The target is an SMI1 / KNR4 family protein from Novipirellula artificiosorum: MVRFHDWMLNSRFPLIPVVRWPNMASVTHVNSLDLPALLVALIGSNRWCPPDDRSVFDTFVDEHSGVTFYSTSQMEKETSWWLSLAVDGSCFRGNADSAHSPGDMEPSKTVLIGDVGIGFDAPFALDYRTSTVNPRIIHYRWHEDNKHSRWVEIAPNLSFFLNALNL

The starting binder is a nanobody: EVQLVESGGGLVQPGGSLRLSCAASGGTLSNYLMGWFRQAPGKEREFVAAISLSRGFTAYADSVKGRFTISADNSKNTAYLQMNSLKPEDTAVYYCAKKRGGEGPDWGQGTLVTVSS

Computed backbone of the complex, before any changes:
């Protein structure tokens, strides 16, 4: 096993080695929010895809029946759709809950990026309330009595989310 | 290709009832969220009710809870909206929609409900 040179040990910014390419052929913002640079890079390189082993999602979600990672056009459509449902008081918005954060979603700070259900019932999203450049990942959990349906944080940022999925 | 046809709209007095139907053709509904939306003149389309055929949950707008009931009959590929205790504020064109993650929404043509004395 060959050891890495001391140069690697002195890096202060280790985990985003990819220089952003000047290729801006597709949408880089959704809902007036800039997509994380890592996400744009993965989309542009065709690496924004669900893992082959879907069981990795068992640690994040109660159940999954199909996994979709959205293209940018799907992010636009699915976010717009969800926002039309997430009016004040609706179960699609949820209710803020500091004990089980966040409990809700904020329409102006949310981008849906995928879904772990076959139906329209299990999205996960970027939540920019925590950061404009490195938002957390939240996931919608339905409950049979709607009032306990809520948004839950499943990762503090995209890098954590991808690492946990072995991506 | 699944197409949606709404029926059951009409004129009814305040306090009355109507049952809307949304029949699907060209495929099954078992993996979809089915929903009812409405649009009153001069207003944006708003959510009314939804049923997930894969998970068995229902959801309602606060304005209709306790008065409206969504259901589905998988053998007929049909979703229903039972509307009771109707109010003038319920006057709108009612649209059925189907949605699956990454697909749709796909809309029906709408059926007019008028609640007036």

Residues are numbered sequentially along each chain, without an antibody numbering scheme. The site combines hydrophobic side chains with several acidic ones. Binder F37, F47 and P105 together cover target W81, L85 and F92. In CDR2, binder F57 and A59 meet target W142, while in CDR1, binder N31 rests on target I118. Salt bridges link binder R55 to target E63 and D121, and binder K99 to target E78.

All structures and binding effects here are computed, and none has been checked by experiment. Each mutant is made from the template, meaning the best design so far, and compared with it.

## Mutant 1: L33V and R100N

What follows from shortening two side chains, with L33V in CDR1 and R100N in CDR3?

Result: Predicted binding is essentially unchanged, and the template stays. Binder L33 has no stable partner and R100 only grazes target I118, G119 and F120, so there may be little to lose. The mutant's own pose is uncertain.

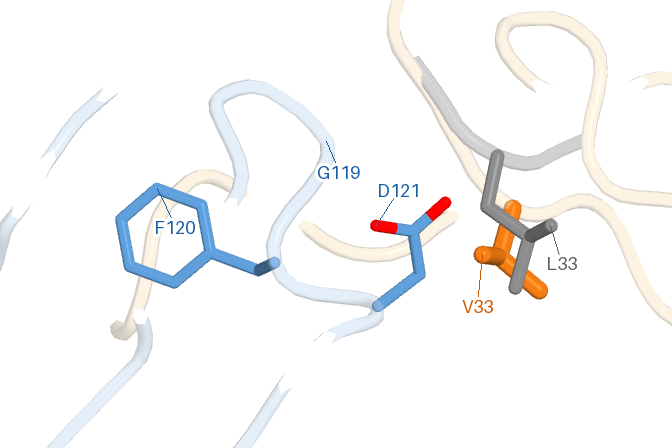
L33V is shown with the old side chain in gray, the new one in orange, and target G119, F120 and D121 in blue. Dashes in these pictures mark polar contacts in a single prediction; only those that persist from model to model count as bonds in the text.

## Mutant 2: G56S and T58Y

How does CDR2 respond to the larger residues of G56S and T58Y?

Result: The pair is predicted to improve binding and enters the template. The contacts do not show why: binder position 56 still lacks a steady partner, and tyrosine 58 brushes target N146 just as threonine does.

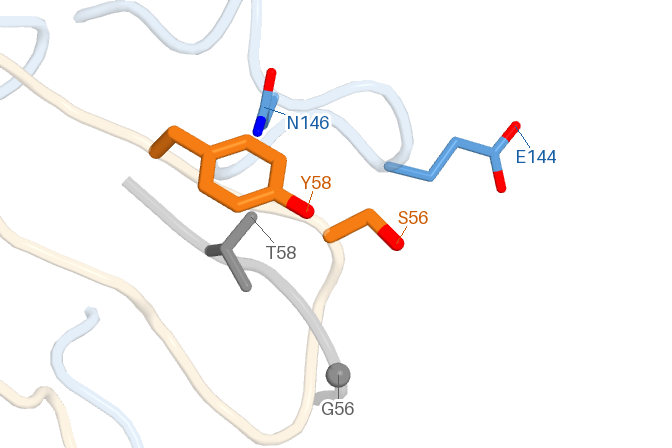
G56S and T58Y appear with target E144 and N146.

## Mutant 3: S54I

What happens when S54I trades a small polar CDR2 residue for a branched hydrophobic one?

Result: The mutant ranks lower and is dropped. Binder S54 makes no lasting contact, and the mutant cannot be placed reliably on the target, leaving the cause open.

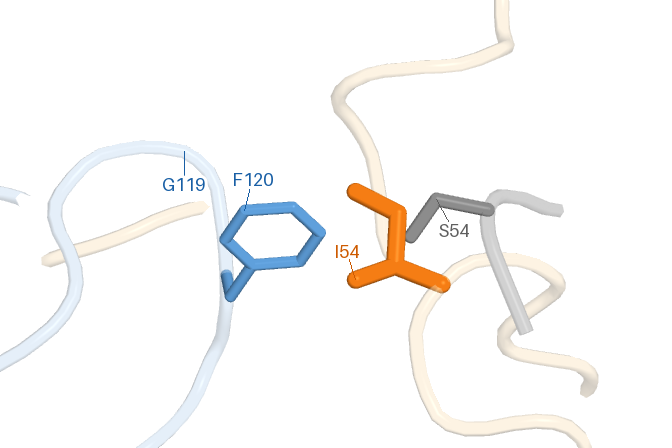
S54I is laid onto the template's pose, with target G119 and F120.

## Mutant 4: N31F and Y32V

N31F adds an aromatic ring to CDR1 while Y32V removes the one next door. What is the net effect?

Result: Predicted binding is sharply reduced, and neither swap is kept. In this template, both original residues only skim target G119, and the mutant has no dependable pose. They may help shape the loop, but the two swaps cannot be judged separately.

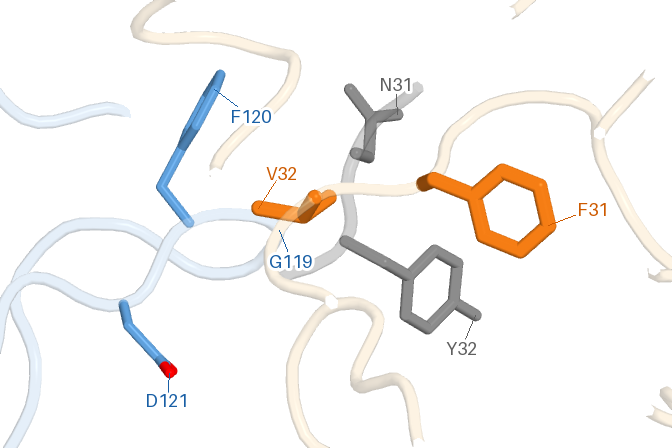
N31F and Y32V are overlaid on the template's pose, with target G119, F120 and D121.

## Mutant 5: A59D

What does a negative charge do in CDR2, introduced by A59D?

Result: This swap is predicted to impair binding severely, so alanine stays. The methyl group of binder A59 lies against target F92. No reliable pose emerges for the mutant, but aspartate would probably have to shed water beside that nonpolar ring with little in return.

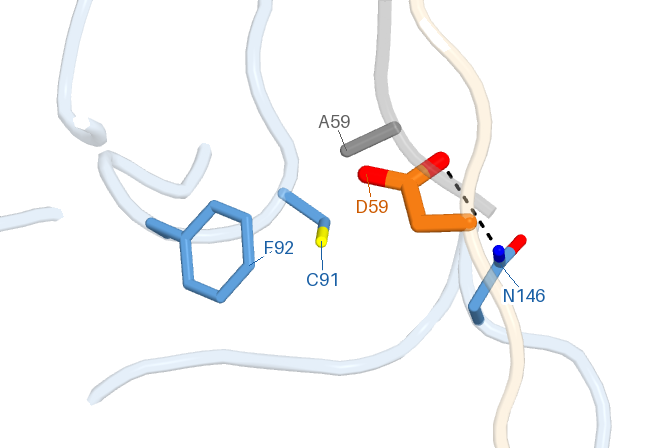
A59D is shown with target C91, F92 and N146.

## Mutant 6: Y58S

Y58S keeps a hydroxyl at this CDR2 position but removes the ring. How does it fare?

Result: It ranks far lower and is set aside. The faint contact between binder Y58 and target N146 does not account for so large a drop, and the serine version cannot be positioned with confidence.

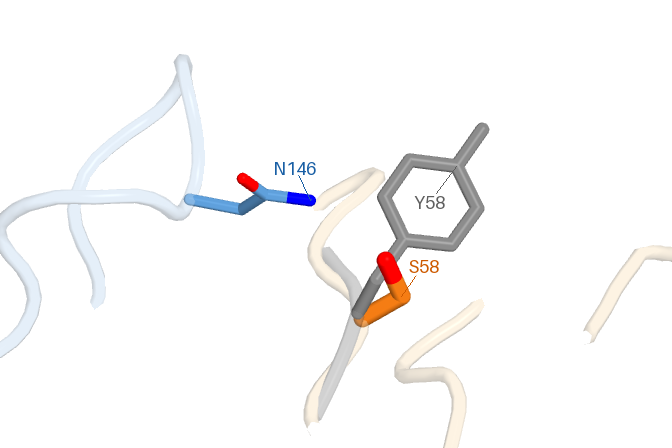
Y58S is laid onto the template's pose, with target N146.

## Mutant 7: S56Y and K99A

What comes of enlarging a CDR2 residue with S56Y while trimming CDR3 with K99A?

Result: Together they are predicted to diminish binding, and the template stands. Binder S56 has no regular partner, whereas K99 forms a salt bridge with target E78 and lies along target W81. Alanine cannot supply that polar link, a plausible cost, though the pose is uncertain and the tyrosine may contribute.

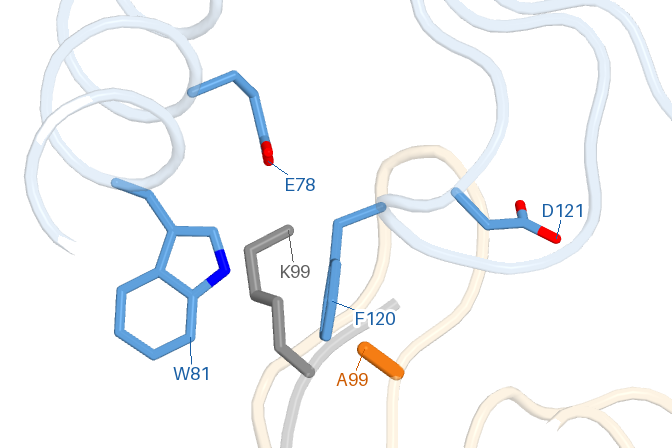
K99A appears with target E78, W81, F120 and D121.

## Mutant 8: E103R

How does reversing a CDR3 charge with E103R affect the design?

Result: Predicted binding is greatly reduced, so glutamate remains. Binder E103 lightly touches target E78, which might make a positive charge look attractive. Yet the arginine mutant finds no convincing pose, and the contacts leave the loss unexplained.

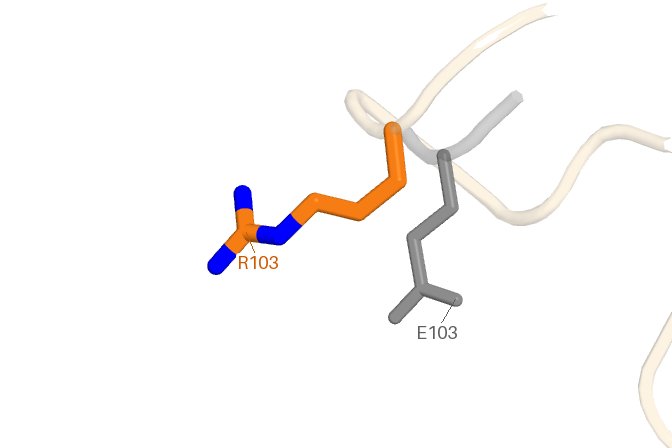
E103R is shown with no target residue near enough to draw.

## Mutant 9: L33F, S52V and Y58T

What if CDR1 takes L33F while CDR2 takes S52V and the reversion Y58T?

Result: The combination is predicted to boost binding and becomes the template. Where leucine has no steady contact, binder F33 reaches target W81, L85 and F120, a hydrophobic cluster well suited to a broad ring. Binder V52 begins to touch target I118, and T58 makes a backbone hydrogen bond to target N146.

The framework also engages target D88, through binder A61 and the backbone of F47, although this brings the like charge of binder E46 close. The ring is an appealing explanation, but no swap is tested alone.

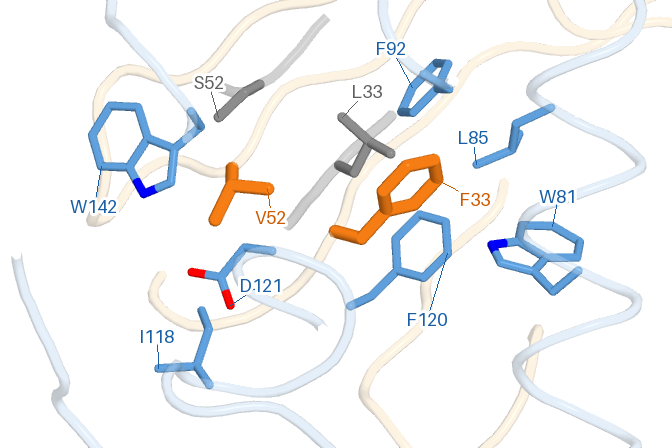
L33F and S52V are shown with target residues including W81, L85, I118 and F120.

## Mutant 10: F57W and G102Q

What does added bulk do in two loops, with F57W in CDR2 and G102Q in CDR3?

Result: The mutant ranks lower and is not carried forward. Binder W57 keeps target W142 and adds H143 and E144. Binder Q102 trades glycine's backbone hydrogen bond to target E78 for contacts with target Y70, Q74 and K77. However, the pose moves, breaking hydrogen bonds from binder F47 to target D88 and from binder R55 to target S65. These distant losses may outweigh the local gains.

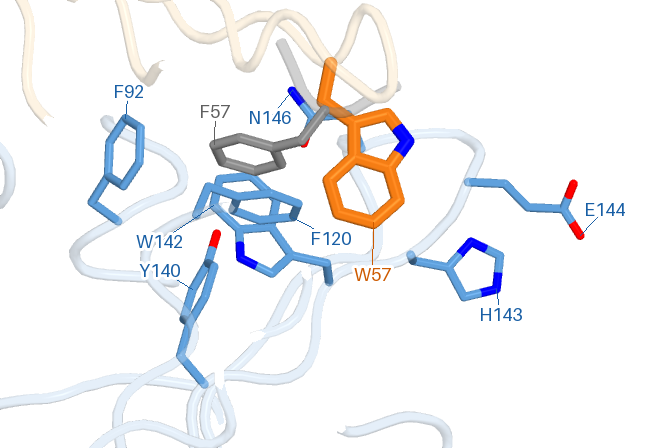
F57W appears with target residues including W142, H143 and E144.

## Mutant 11: S56G

Does it matter if S56G returns this CDR2 position to glycine?

Result: Predicted binding is about the same, and the template keeps serine. A marginal contact with target E144 disappears and the binder resettles. It gains a backbone hydrogen bond between its Y32 and target G119 but loses the one from its F47 to target D88, among other changes that may balance out.

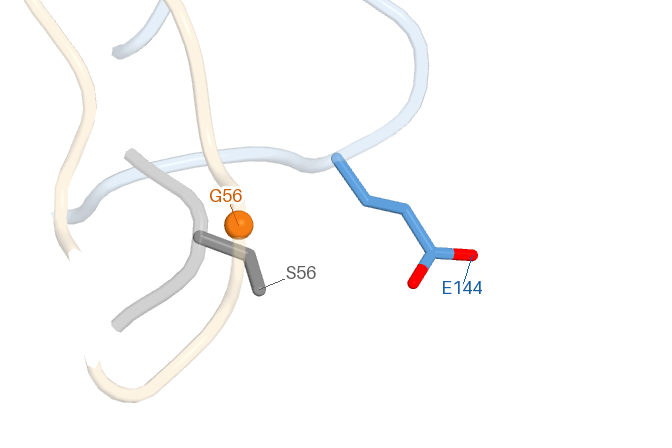
S56G is shown with target E144.

## Mutant 12: F33L and A59V

How do F33L, restoring the CDR1 leucine, and A59V, slightly enlarging a CDR2 residue, act together?

Result: They are predicted to diminish binding greatly, and both are discarded. Binder L33 still meets target W81 and F120 but misses L85. Binder V59 stays on target F92, yet the nanobody shifts and loses contacts with target D88. Either the missing ring or crowding by valine could be responsible.

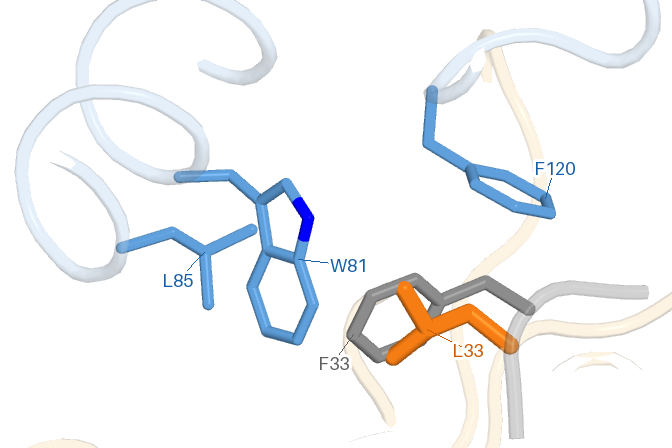
F33L appears with target W81, L85 and F120.

## Mutant 13: G102I

What happens when G102I gives a flexible CDR3 position a branched side chain?

Result: Predicted binding is improved, making this the new template. In place of glycine's backbone hydrogen bond to target E78, binder I102 nestles against target Y70, Q74 and E78. Covering the tyrosine ring and neighbouring side-chain carbons probably supplies the gain. Elsewhere, binder F57 picks up target N146, while binder R55 loses its hydrogen bond to target S65.

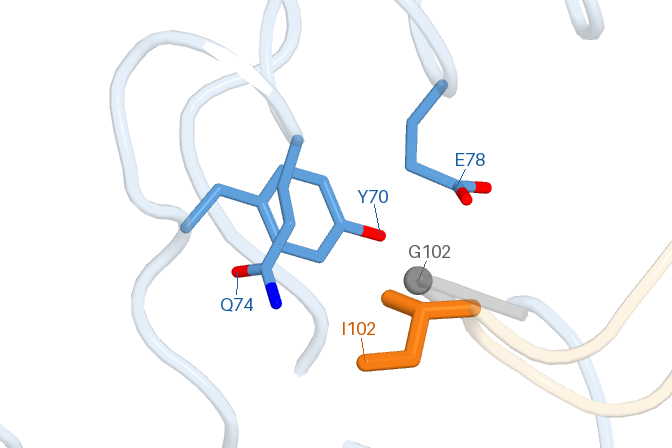
G102I is shown with target Y70, Q74 and E78.

## Mutant 14: K99I and P105F

What is the effect of making CDR3 more hydrophobic through K99I and P105F?

Result: This mutant ranks far lower, leaving the template in place. Both positions still touch target W81, and binder I99 adds target F120, but the salt bridge to target E78 is gone. In the altered pose, binder V52, F57 and I102 lose target F120, F92 and E78, respectively. Removing the acid's polar partner, the proline's hold on loop shape, or both may explain the drop.

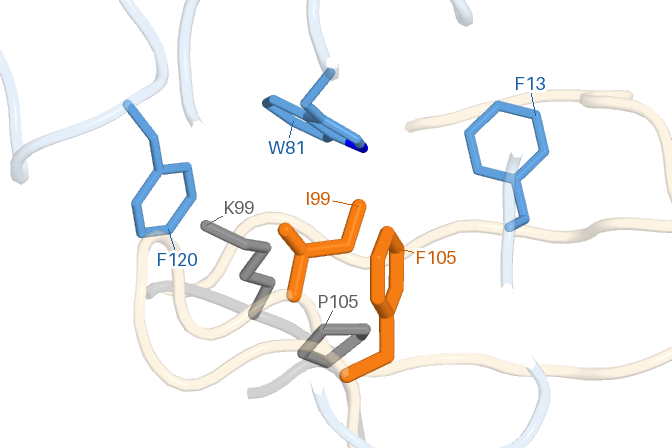
K99I and P105F appear with target F13, W81 and F120, with the old binder laid onto the new pose.

## Mutant 15: R55W, A59I and I102P

How does the design respond to R55W and A59I in CDR2, plus I102P in CDR3?

Result: The trio is predicted to impair binding heavily and is dropped. In the template, binder R55 pairs with target E63 and hydrogen-bonds to the backbone of target I118. Tryptophan lacks that charge, isoleucine may crowd target F92, and proline may bend CDR3 away from target Y70. Without a trustworthy pose, these remain possibilities.

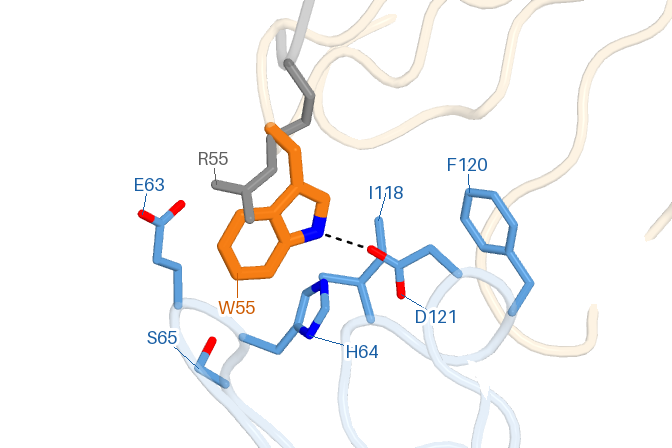
R55W is shown with target residues including E63, I118 and D121.

## Mutant 16: L29I

What does moving a side-chain branch in CDR1 do, as in L29I?

Result: The swap leaves predicted binding essentially unchanged and is not adopted. Neither isomer makes steady contact with the target, and their similar chemistry probably serves the loop equally well.

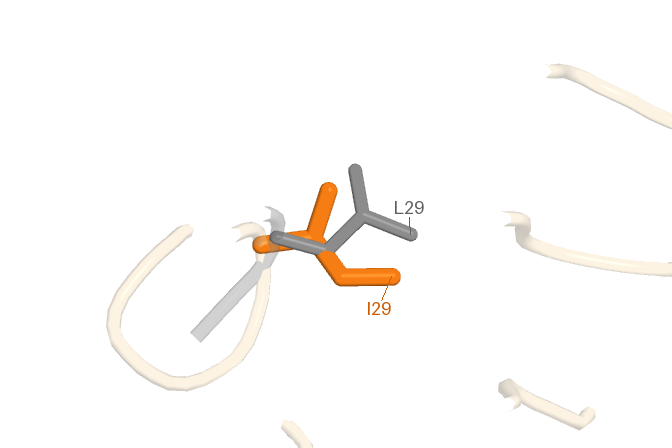
L29I is shown with no target residue within drawing range.

## Mutant 17: K99N

What if K99N replaces the CDR3 lysine with a shorter, neutral amide?

Result: The mutant ranks about level, so lysine stays. Binder N99 replaces the salt bridge to target E78 with a hydrogen bond, keeps target W81 and adds target F120. As the pose adjusts, binder F33 gains target W82 and F92, while some framework contacts are lost. Set beside the alanine and isoleucine mutants, each carrying a second swap, this suggests that a polar partner for target E78 matters more than a charge.

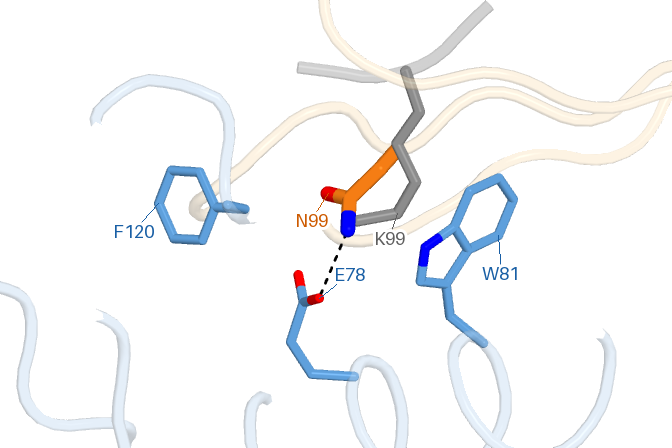
K99N appears with target E78, W81 and F120.

## What the predictions favor

The best design is mutant 13, which carries L33F, S52V, G56S and G102I: EVQLVESGGGLVQPGGSLRLSCAASGGTLSNYFMGWFRQAPGKEREFVAAIVLSRSFTAYADSVKGRFTISADNSKNTAYLQMNSLKPEDTAVYYCAKKRGIEGPDWGQGTLVTVSS

It ranks far higher than the starting nanobody, and its interface is modeled with moderate confidence.

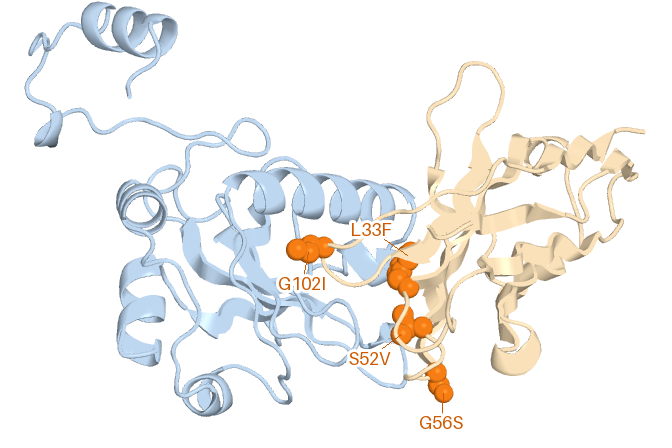
The final complex shows the target in pale blue and the binder in pale orange, with L33F, S52V, G56S and G102I as orange spheres.

The predictions favor broad hydrophobic coverage of this target. Binder F33, F37, P105 and W107 gather around target W81, binder F47 and F57 meet target F92, and binder V52 lies on target F120. Isoleucine at binder position 102, against target Y70 and Q74, is the one gain traced to a single swap.

Around this core, the favored design supplies polar partners: arginine at binder position 55 for target E63, and lysine at 99 for target E78, with asparagine doing about as well. Framework residues D62 and K65 hydrogen-bond to target S90, and D62 also pairs with target R93.

Binder position 59 fares best as alanine, since aspartate ranks far lower, as do the combinations containing valine or isoleucine. The predictions also argue against the binder swaps S54I, Y58S, E103R and the N31F and Y32V pair, so a residue that makes little contact is not necessarily free to change.